Side-chain swaps in a minibinder against a Knr4/Smi1-like protein

The surface covered by the binder was made of loops and short helical stretches on a Knr4/Smi1-like domain-containing protein from Bacteroidota. One part mixed valines and isoleucines with acidic residues, and another presented a tryptophan and an aspartate, followed by several small residues.

Target sequence: MEDLINILTEIEYNESCAVSKLSHPAAKLPLHLPQDLRYFLENYSSISLFNDAHYPIKIVGAAEFKRANPIIVGEDVADDVSHNWFIIAHDNHSQYITIDLSKNKQGYCYDSFWDRHGVAGEQAVVAKSFTELLQSLYHAKGQSLYWTEQGFQSLGDAYDD

Starting binder: SIEEEIKALEIESKALAREYARVYKLYKENKDNGGAELALQLIKIKAAKKKVRKAIEELWAQL

Computed backbone of the complex, before any changes:
């Protein structure tokens, strides 16, 4: 929690970013959220990371925190590990980042760009928690998708056991 | 317009995502029976998805 508060504070005071705070408590949220994600969704409505850079990213709030497959695929995908993945970030184009709410991978974040979403062997784990995702995106300063850079240490694939 | 072209490609990308999901499910269910043909179909769909992604990126760079 301290790391989340620290990174949110850094972002809030960065002129290239914007933080939108909730004026009222968020709507009902799923019961089984990672603590850092629940704190964020209860207190914030969005983050805009480096809006004028090459790779601006929006972190979604509760209103846009929805299951990924109806949005990215256009329908649910039967009996697939992606069933419990939720939109957590996007760039208003074809790039989505998803967060996993399944019991065994809760909080893992994935590269769900439309050409890679749901593709075993190309569904990169980009972070192991919401806080780690936010830190990594912030440190990339909107200059790249940090998991695509040479030297990024693989965190595995969402379809790995 | 460039925006209209991007939107058309996004529609194609969603269609390819649906096709991939359908074939992937069949591949998992039939891995020992015809899995090579299904694996080849998955490779072709992946290539098509990458081509659409590159086209979208090229259009985005023109904005």
């Amino acid at each position: 929690m301290e790391d989340l508060i620290n990174i949110l504070t850094e972002i809030e005071y960065n002129e290239s970013c914007a933080v939108s705070k909730l004026s009222h408590p968020a709507a009902k949220l799923p019961l089984h959220l990672p603590q850092d994600l629940r704190y964020f969704l209860e207190n914030y409505s969005s983050i805009s990371l480096f809006n004028d850079a090459h790779y601006p990213i929006k972190i979604v709030g509760a209103a846009e925190f929805k299951r990924a497959n109806p949005i990215i695929v256009g329908e649910d995908v039967a009996d697939d590990v992606s069933h419990n993945w939720f939109i957590i970030a996007h760039d208003n184009h074809s790039q989505y980042i998803t967060i996993d709410l399944s019991k065994n991978k809760q909080g893992y974040c994935y590269d769900s760009f439309w050409d890679r979403h749901g593709v075993a062997g190309e569904q990169a784990v980009v972070a192991k928690s919401f806080t780690e995702l936010l830190q990594s995106l912030y440190h990339a300063k909107g200059q790249s998708l940090y998991w695509t850079e040479q030297g990024f240490q693989s965190l595995g694939d969402a379809y790995d056991d | 317009s460039i925006e209209e072209e991007i939107k058309a490609l996004e529609i194609e990308s969603k269609a390819l995502a649906r096709e991939y999901a359908r074939v992937y499910k069949l591949y998992k269910e039939n891995k020992d029976n015809g899995g090579a043909e299904l694996a080849l179909q998955l490779i072709k769909i992946k290539a098509a998805k990458k081509k659409v992604r590159k086209a979208i990126e090229e259009l985005w760079a023109q904005l």

All structures and binding effects here were computed, not measured, and may be mistaken. The helical binder had 63 residues, so every higher number below belongs to the target. Each step applied swaps to the parent sequence, the best design up to that point.

Step 1, Ala17→Phe/Tyr20→Ile/Lys46→Asn/Arg53→Tyr, was predicted to be strongly deleterious. Ala17 and Tyr20 had rested on target Val73 and Val119, while Lys46 and Arg53 formed salt bridges with Glu122 and Asp115. The variant could not be placed reliably. Crowding by phenylalanine was one possible cause, but no swap was isolated.

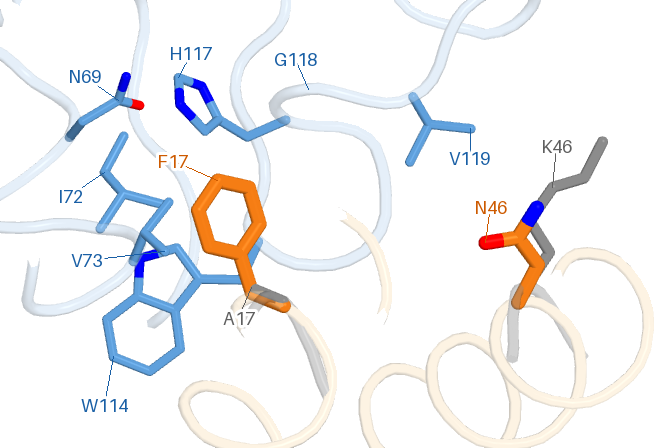
Ala17→Phe/Lys46→Asn overlaid on the parent pose near target Val73 and Val119, with old side chains gray, new ones orange and target residues blue. Here and below, any dashes link polar atoms that lie close in one sampled model; the text counts only contacts that most of the models share.

Step 2 made Lys14→His/Arg18→Tyr, and predicted affinity was much lower. The original side chains had hydrogen-bonded to the target backbone at Ile71 and Val73, respectively. Rings may have lacked the reach of those flexible donors, although the new pose was too uncertain to tell.

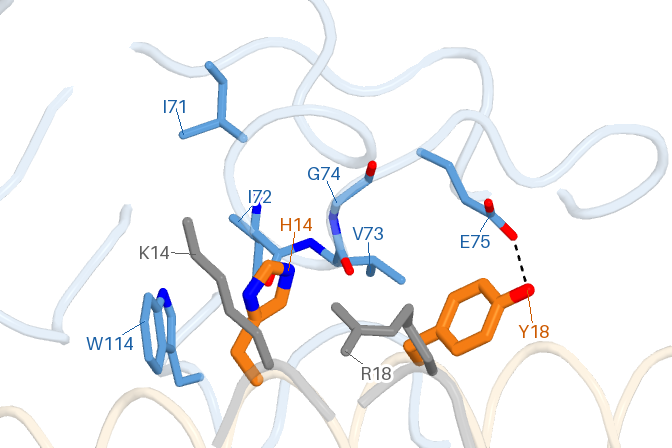
Lys14→His/Arg18→Tyr beside target Ile71, Val73 and Glu75.

In step 3, Ser13→Trp/Lys14→Phe/Glu57→Phe/Trp60→Phe was predicted to impair binding severely. Ser13 had touched target Trp114, Glu57 had grazed Phe113, and Trp60 had lain against His93. No dependable pose emerged, but phenylalanine could not have supplied the side-chain hydrogen bond of Lys14.

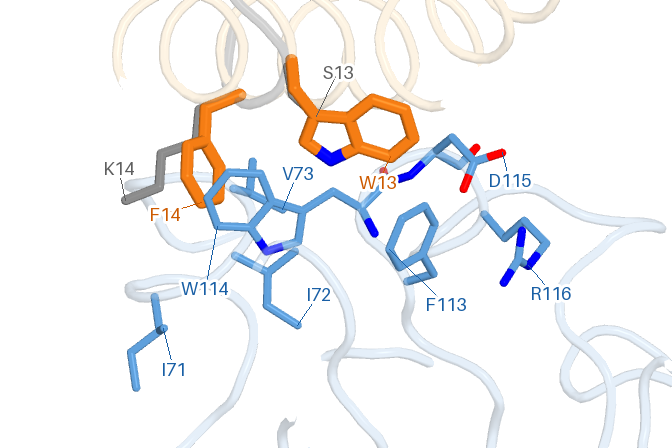
Ser13→Trp/Lys14→Phe on the parent pose, near target Ile71 and Trp114.

Step 4, Arg18→Tyr/Lys25→Tyr/Lys28→Arg/Arg53→Leu, was predicted to destabilize the complex greatly. The four original residues had sat by target Glu75, Asp79, Asp80 and Asp115, respectively. Losing positive charge there, or the backbone bond made by Arg18, may have mattered, but the variant's contacts remained unresolved.

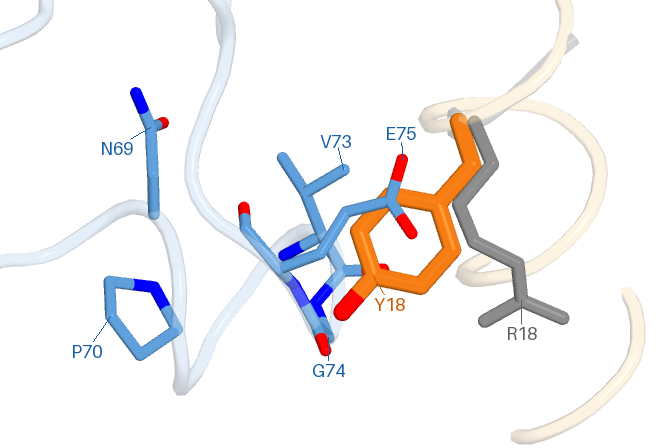
Arg18→Tyr on the parent pose, near target Val73 and Glu75.

Step 5 introduced Lys46→Gln/Lys50→Val, which was predicted to impair binding. Both lysines had formed salt bridges with target Glu122, and Lys46 had also touched Val119. Without a trustworthy pose, it was unclear whether the lost contacts or the new side chains were responsible. The starting design remained the parent sequence.

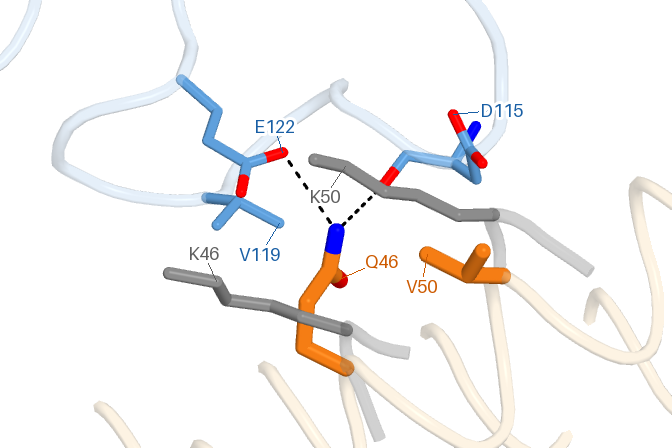
Lys46→Gln/Lys50→Val with target Asp115, Val119 and Glu122.

Step 6 introduced Ala21→Met/Lys46→Val, which was predicted to improve binding. Alanine had reached only target Val77, whereas the longer, flexible methionine lay against Val73 too. Binder Tyr20 gained contact with Gly118, and Lys25 with Asp79. Val46 gave up the Glu122 salt bridge, so fuller nonpolar packing plausibly outweighed that loss, though neither swap was tested alone. Both entered the parent sequence.

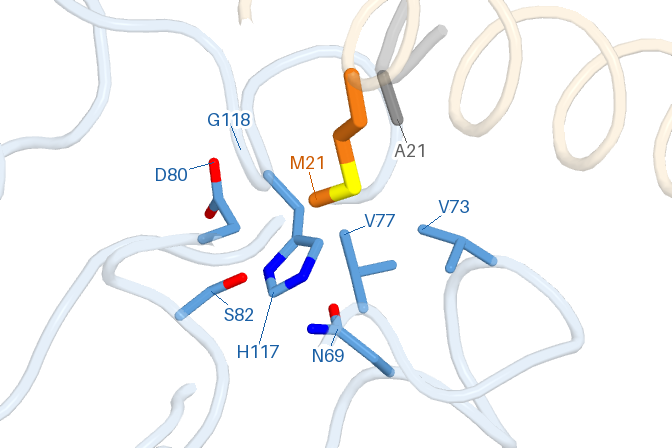
Ala21→Met among target Val73, Val77, Asp80 and Gly118.

With Glu10→Lys/Lys50→Asp in step 7, predicted affinity was much higher. Glu10 had by then only brushed target Ser94, and Lys50 had paired with Glu122. Neither replacement made a lasting contact, but binder Arg18 now reached Val77, and Met21 reached Asp80 and Gly118. The swapped residues' own contacts did not explain the gain, which may have reflected a small shift in seating. This variant became the parent sequence.

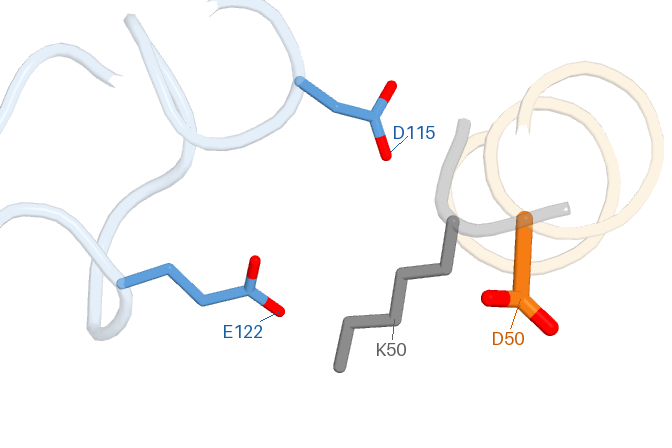
Lys50→Asp with target Asp115 and Glu122.

Step 8, Ser13→His/Glu19→Leu/Gly34→Leu/Lys44→Gln, was predicted to be beneficial. Where serine had only skimmed target Trp114 and Asp115, histidine pressed against both and hydrogen-bonded to Asp115, although binder Lys49 lost a salt bridge to that aspartate. A polar ring suits such aromatic and acidic neighbors, but the other swaps, away from the interface, may also have contributed. All four were carried forward.

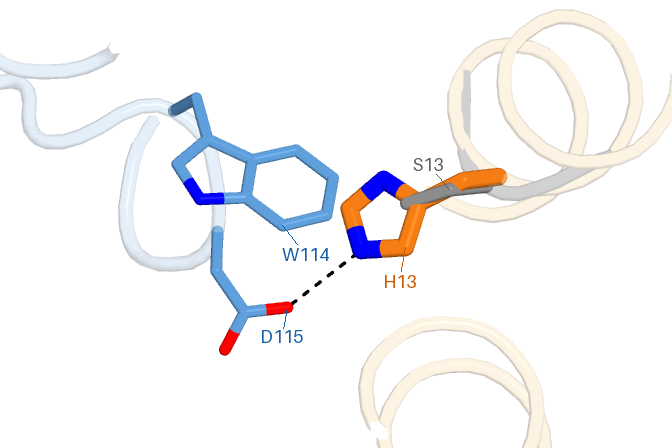
Ser13→His beside target Trp114 and Asp115.

In step 9, His13→Tyr/Lys14→His/Arg18→Ile/Ile56→Val was predicted to be highly deleterious. Tyr13 and His14 bonded to the target backbone at Asp115 and Ile72, and Val56 stayed against Trp114. Ile18, however, lacked arginine's hydrogen bond to Val73 and salt bridge with Glu75, and binder Glu57 came near the similarly charged Asp115. Those costs may have outweighed the new bonds, and the parent sequence was kept.

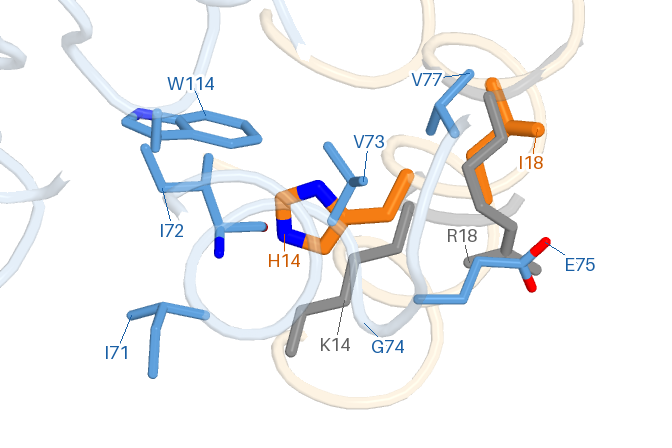
Lys14→His/Arg18→Ile with target Ile72, Val73 and Glu75.

Step 10 tried His13→Arg/Met21→Arg/Lys25→Val/Arg53→Tyr, and predicted affinity fell sharply. His13 and Arg53 had engaged target Trp114 and Asp115, and Lys25 had touched Asp79. The variant had no convincing placement. A charge in place of methionine may have suited the target's valines poorly.

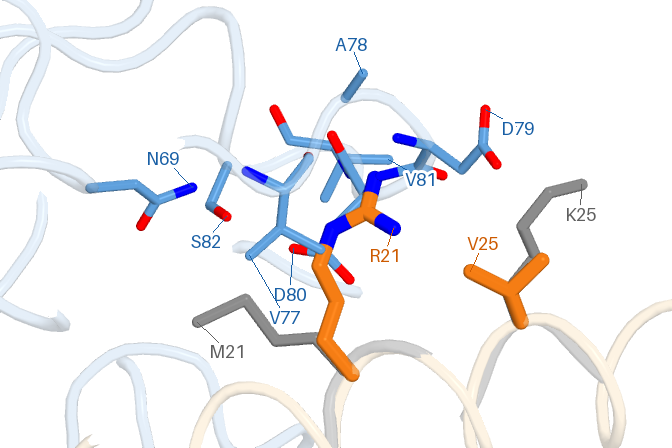
Met21→Arg/Lys25→Val on the parent pose, near target Val77, Asp79 and Asp80.

Step 11, Ala17→Ser/Leu40→Ala, was predicted to be neutral. Serine, scarcely larger than alanine, kept the contact with target Val73, and position 40 had no lasting contact either way. The parent sequence stayed unchanged.

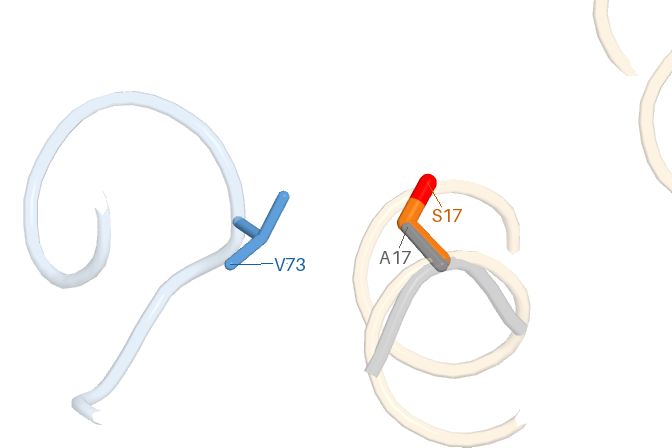
Ala17→Ser against target Val73.

In step 12, Arg18→Gln/Tyr20→Phe was predicted to destabilize the complex severely. Glutamine could not reproduce the salt bridge with target Glu75, and phenylalanine removed the hydroxyl from the ring that had covered Gly118 and Val119. Either could have mattered, and the uncertain pose did not separate them.

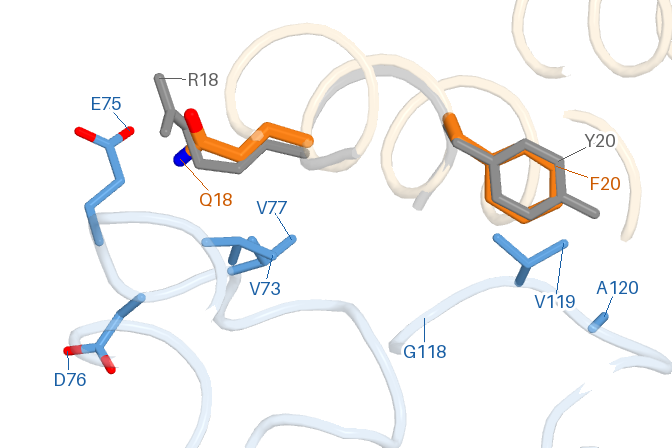
Arg18→Gln/Tyr20→Phe on the parent pose, near target Glu75, Gly118 and Val119.

For step 13, Met21→Tyr/Lys25→Arg, predicted affinity was far lower. Methionine had fitted among target Val73, Val77, Asp80 and Gly118. Because arginine preserved the charge beside Asp79, the rigid tyrosine seemed the likelier cause, though no reliable model showed a clash.

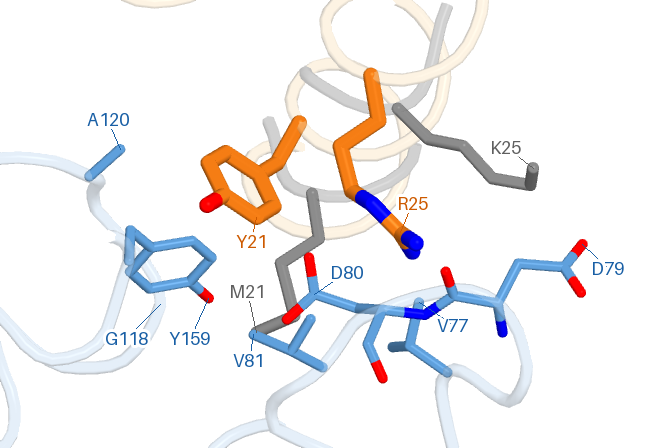
Met21→Tyr/Lys25→Arg on the parent pose, near target Val77, Asp79 and Asp80.

Step 14, Lys14→Met/Met21→Gly/Arg22→Lys/Lys49→Thr, was predicted to impair binding greatly. Positions 21, 22 and 49 lost their hold, including the salt bridge from Arg22 to target Glu75 and the bond from Lys49 to the Asp115 backbone. The binder adopted a different pose, with Met14 against Val73, Val77 and Gly118, as though the patch vacated by Met21 had drawn in another methionine.

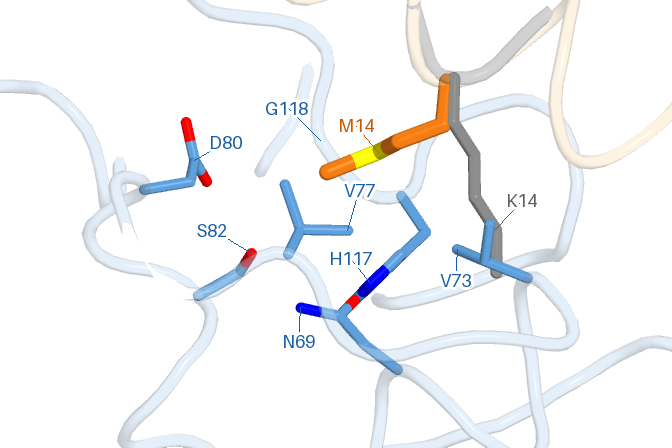
Lys14→Met near target Val73, Val77 and Gly118, with the old binder overlaid on the new pose.

Step 15 made Tyr20→Phe/Arg53→Trp, a pair predicted to be strongly deleterious. Arg53 had lain on target Trp114 and paired with Asp115, and the variant's placement was doubtful. This second loss involving Phe20 suggested a role for the tyrosine hydroxyl, but the contacts showed no bond for it, and tryptophan's bulk was another candidate.

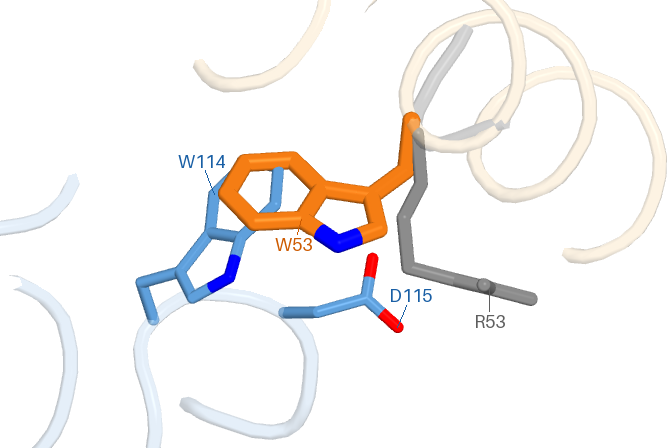
Arg53→Trp on the parent pose, near target Trp114 and Asp115.

With Ala17→Ser/Glu37→Gln/Arg53→Ala/Trp60→Gln in step 16, predicted affinity was about the same. Ser17 still touched target Val73, Ala53 still touched Trp114, and position 37 stayed off the interface. The Arg53 salt bridge and His13 hydrogen bond to Asp115 disappeared, as did the packing of Trp60 on His93 and Trp114. Those interactions therefore seemed dispensable in this combination. The swaps were not retained.

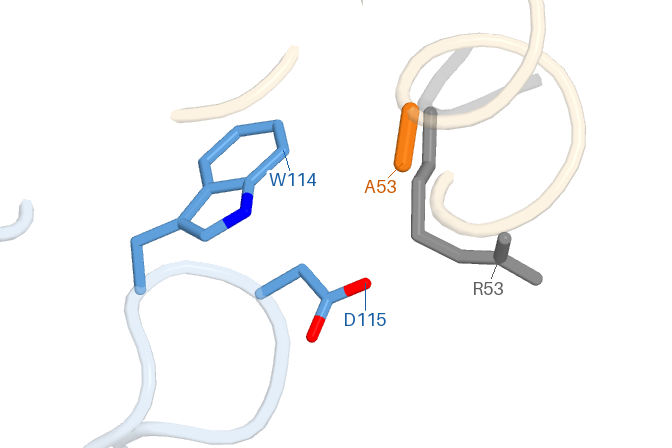
Arg53→Ala beside target Trp114 and Asp115.

Step 17, Arg18→Ile/Lys28→His/Arg53→Leu/Ile56→Tyr, was predicted to destabilize the complex greatly. Lys28 no longer had a steady partner, and Ile56 had rested on target Trp114. No pose was secure, but losing the polar contacts of Arg18, as in step 9, or crowding Trp114 offered possible explanations.

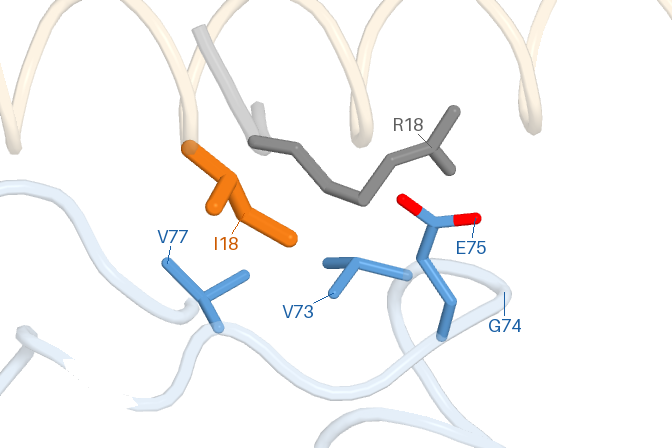
Arg18→Ile on the parent pose, near target Val73, Glu75 and Val77.

Step 18 tried Arg18→Asn/Met21→Arg/Tyr24→Leu/Lys25→His, and predicted affinity was much lower. The original residues had covered the target from Val73 to Asp80, with Tyr24 against Ala120 and Tyr159. The variant could not be positioned with confidence, perhaps because so much of the central face changed at once.

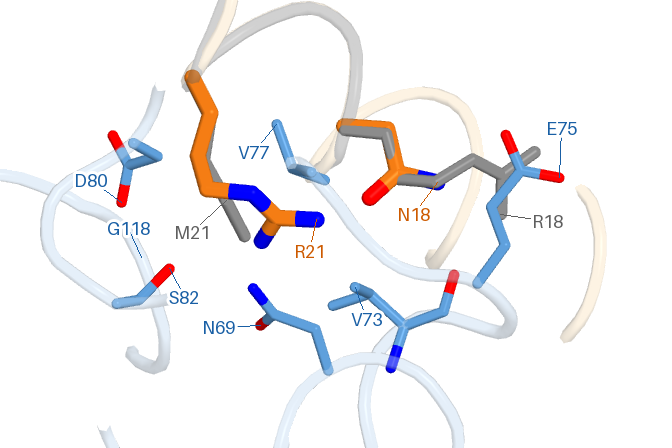
Arg18→Asn/Met21→Arg on the parent pose, near target Val73, Glu75, Val77 and Asp80.

The best design overall came from step 8 and included the swaps of steps 6 and 7. Its modelled interface was confident, and its predicted affinity was far higher than that of the starting binder.

Final binder: SIEEEIKALKIEHKALARLYMRVYKLYKENKDNLGAELALQLIQIVAAKDKVRKAIEELWAQL

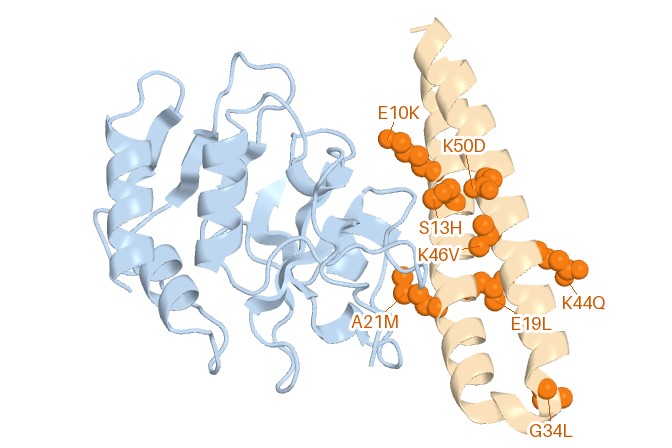
The final complex, with the target pale blue, the binder pale orange and side chains that differ from the start as orange spheres.

The predictions favored an interface centered on binder positions 18, 20 and 21: arginine to reach the target's Val73 backbone and Glu75, tyrosine over Gly118 and Val119, and a flexible, nonpolar methionine against Val73 and Val77. Around these, they favored histidine at 13 beside target Trp114 and Asp115, a small alanine or serine at 17, and retention of Lys14, Arg22, Tyr24 and Lys25. Because swaps always came in groups, each preference remained an inference.

Salt bridges to target Glu122 appeared unnecessary, and binder Arg53 and Trp60 could be replaced in one combination. The predictions disfavored every variant that replaced Lys14, Arg18 or Tyr20, put arginine, tyrosine or glycine at 21, or placed leucine or an aromatic ring at 53.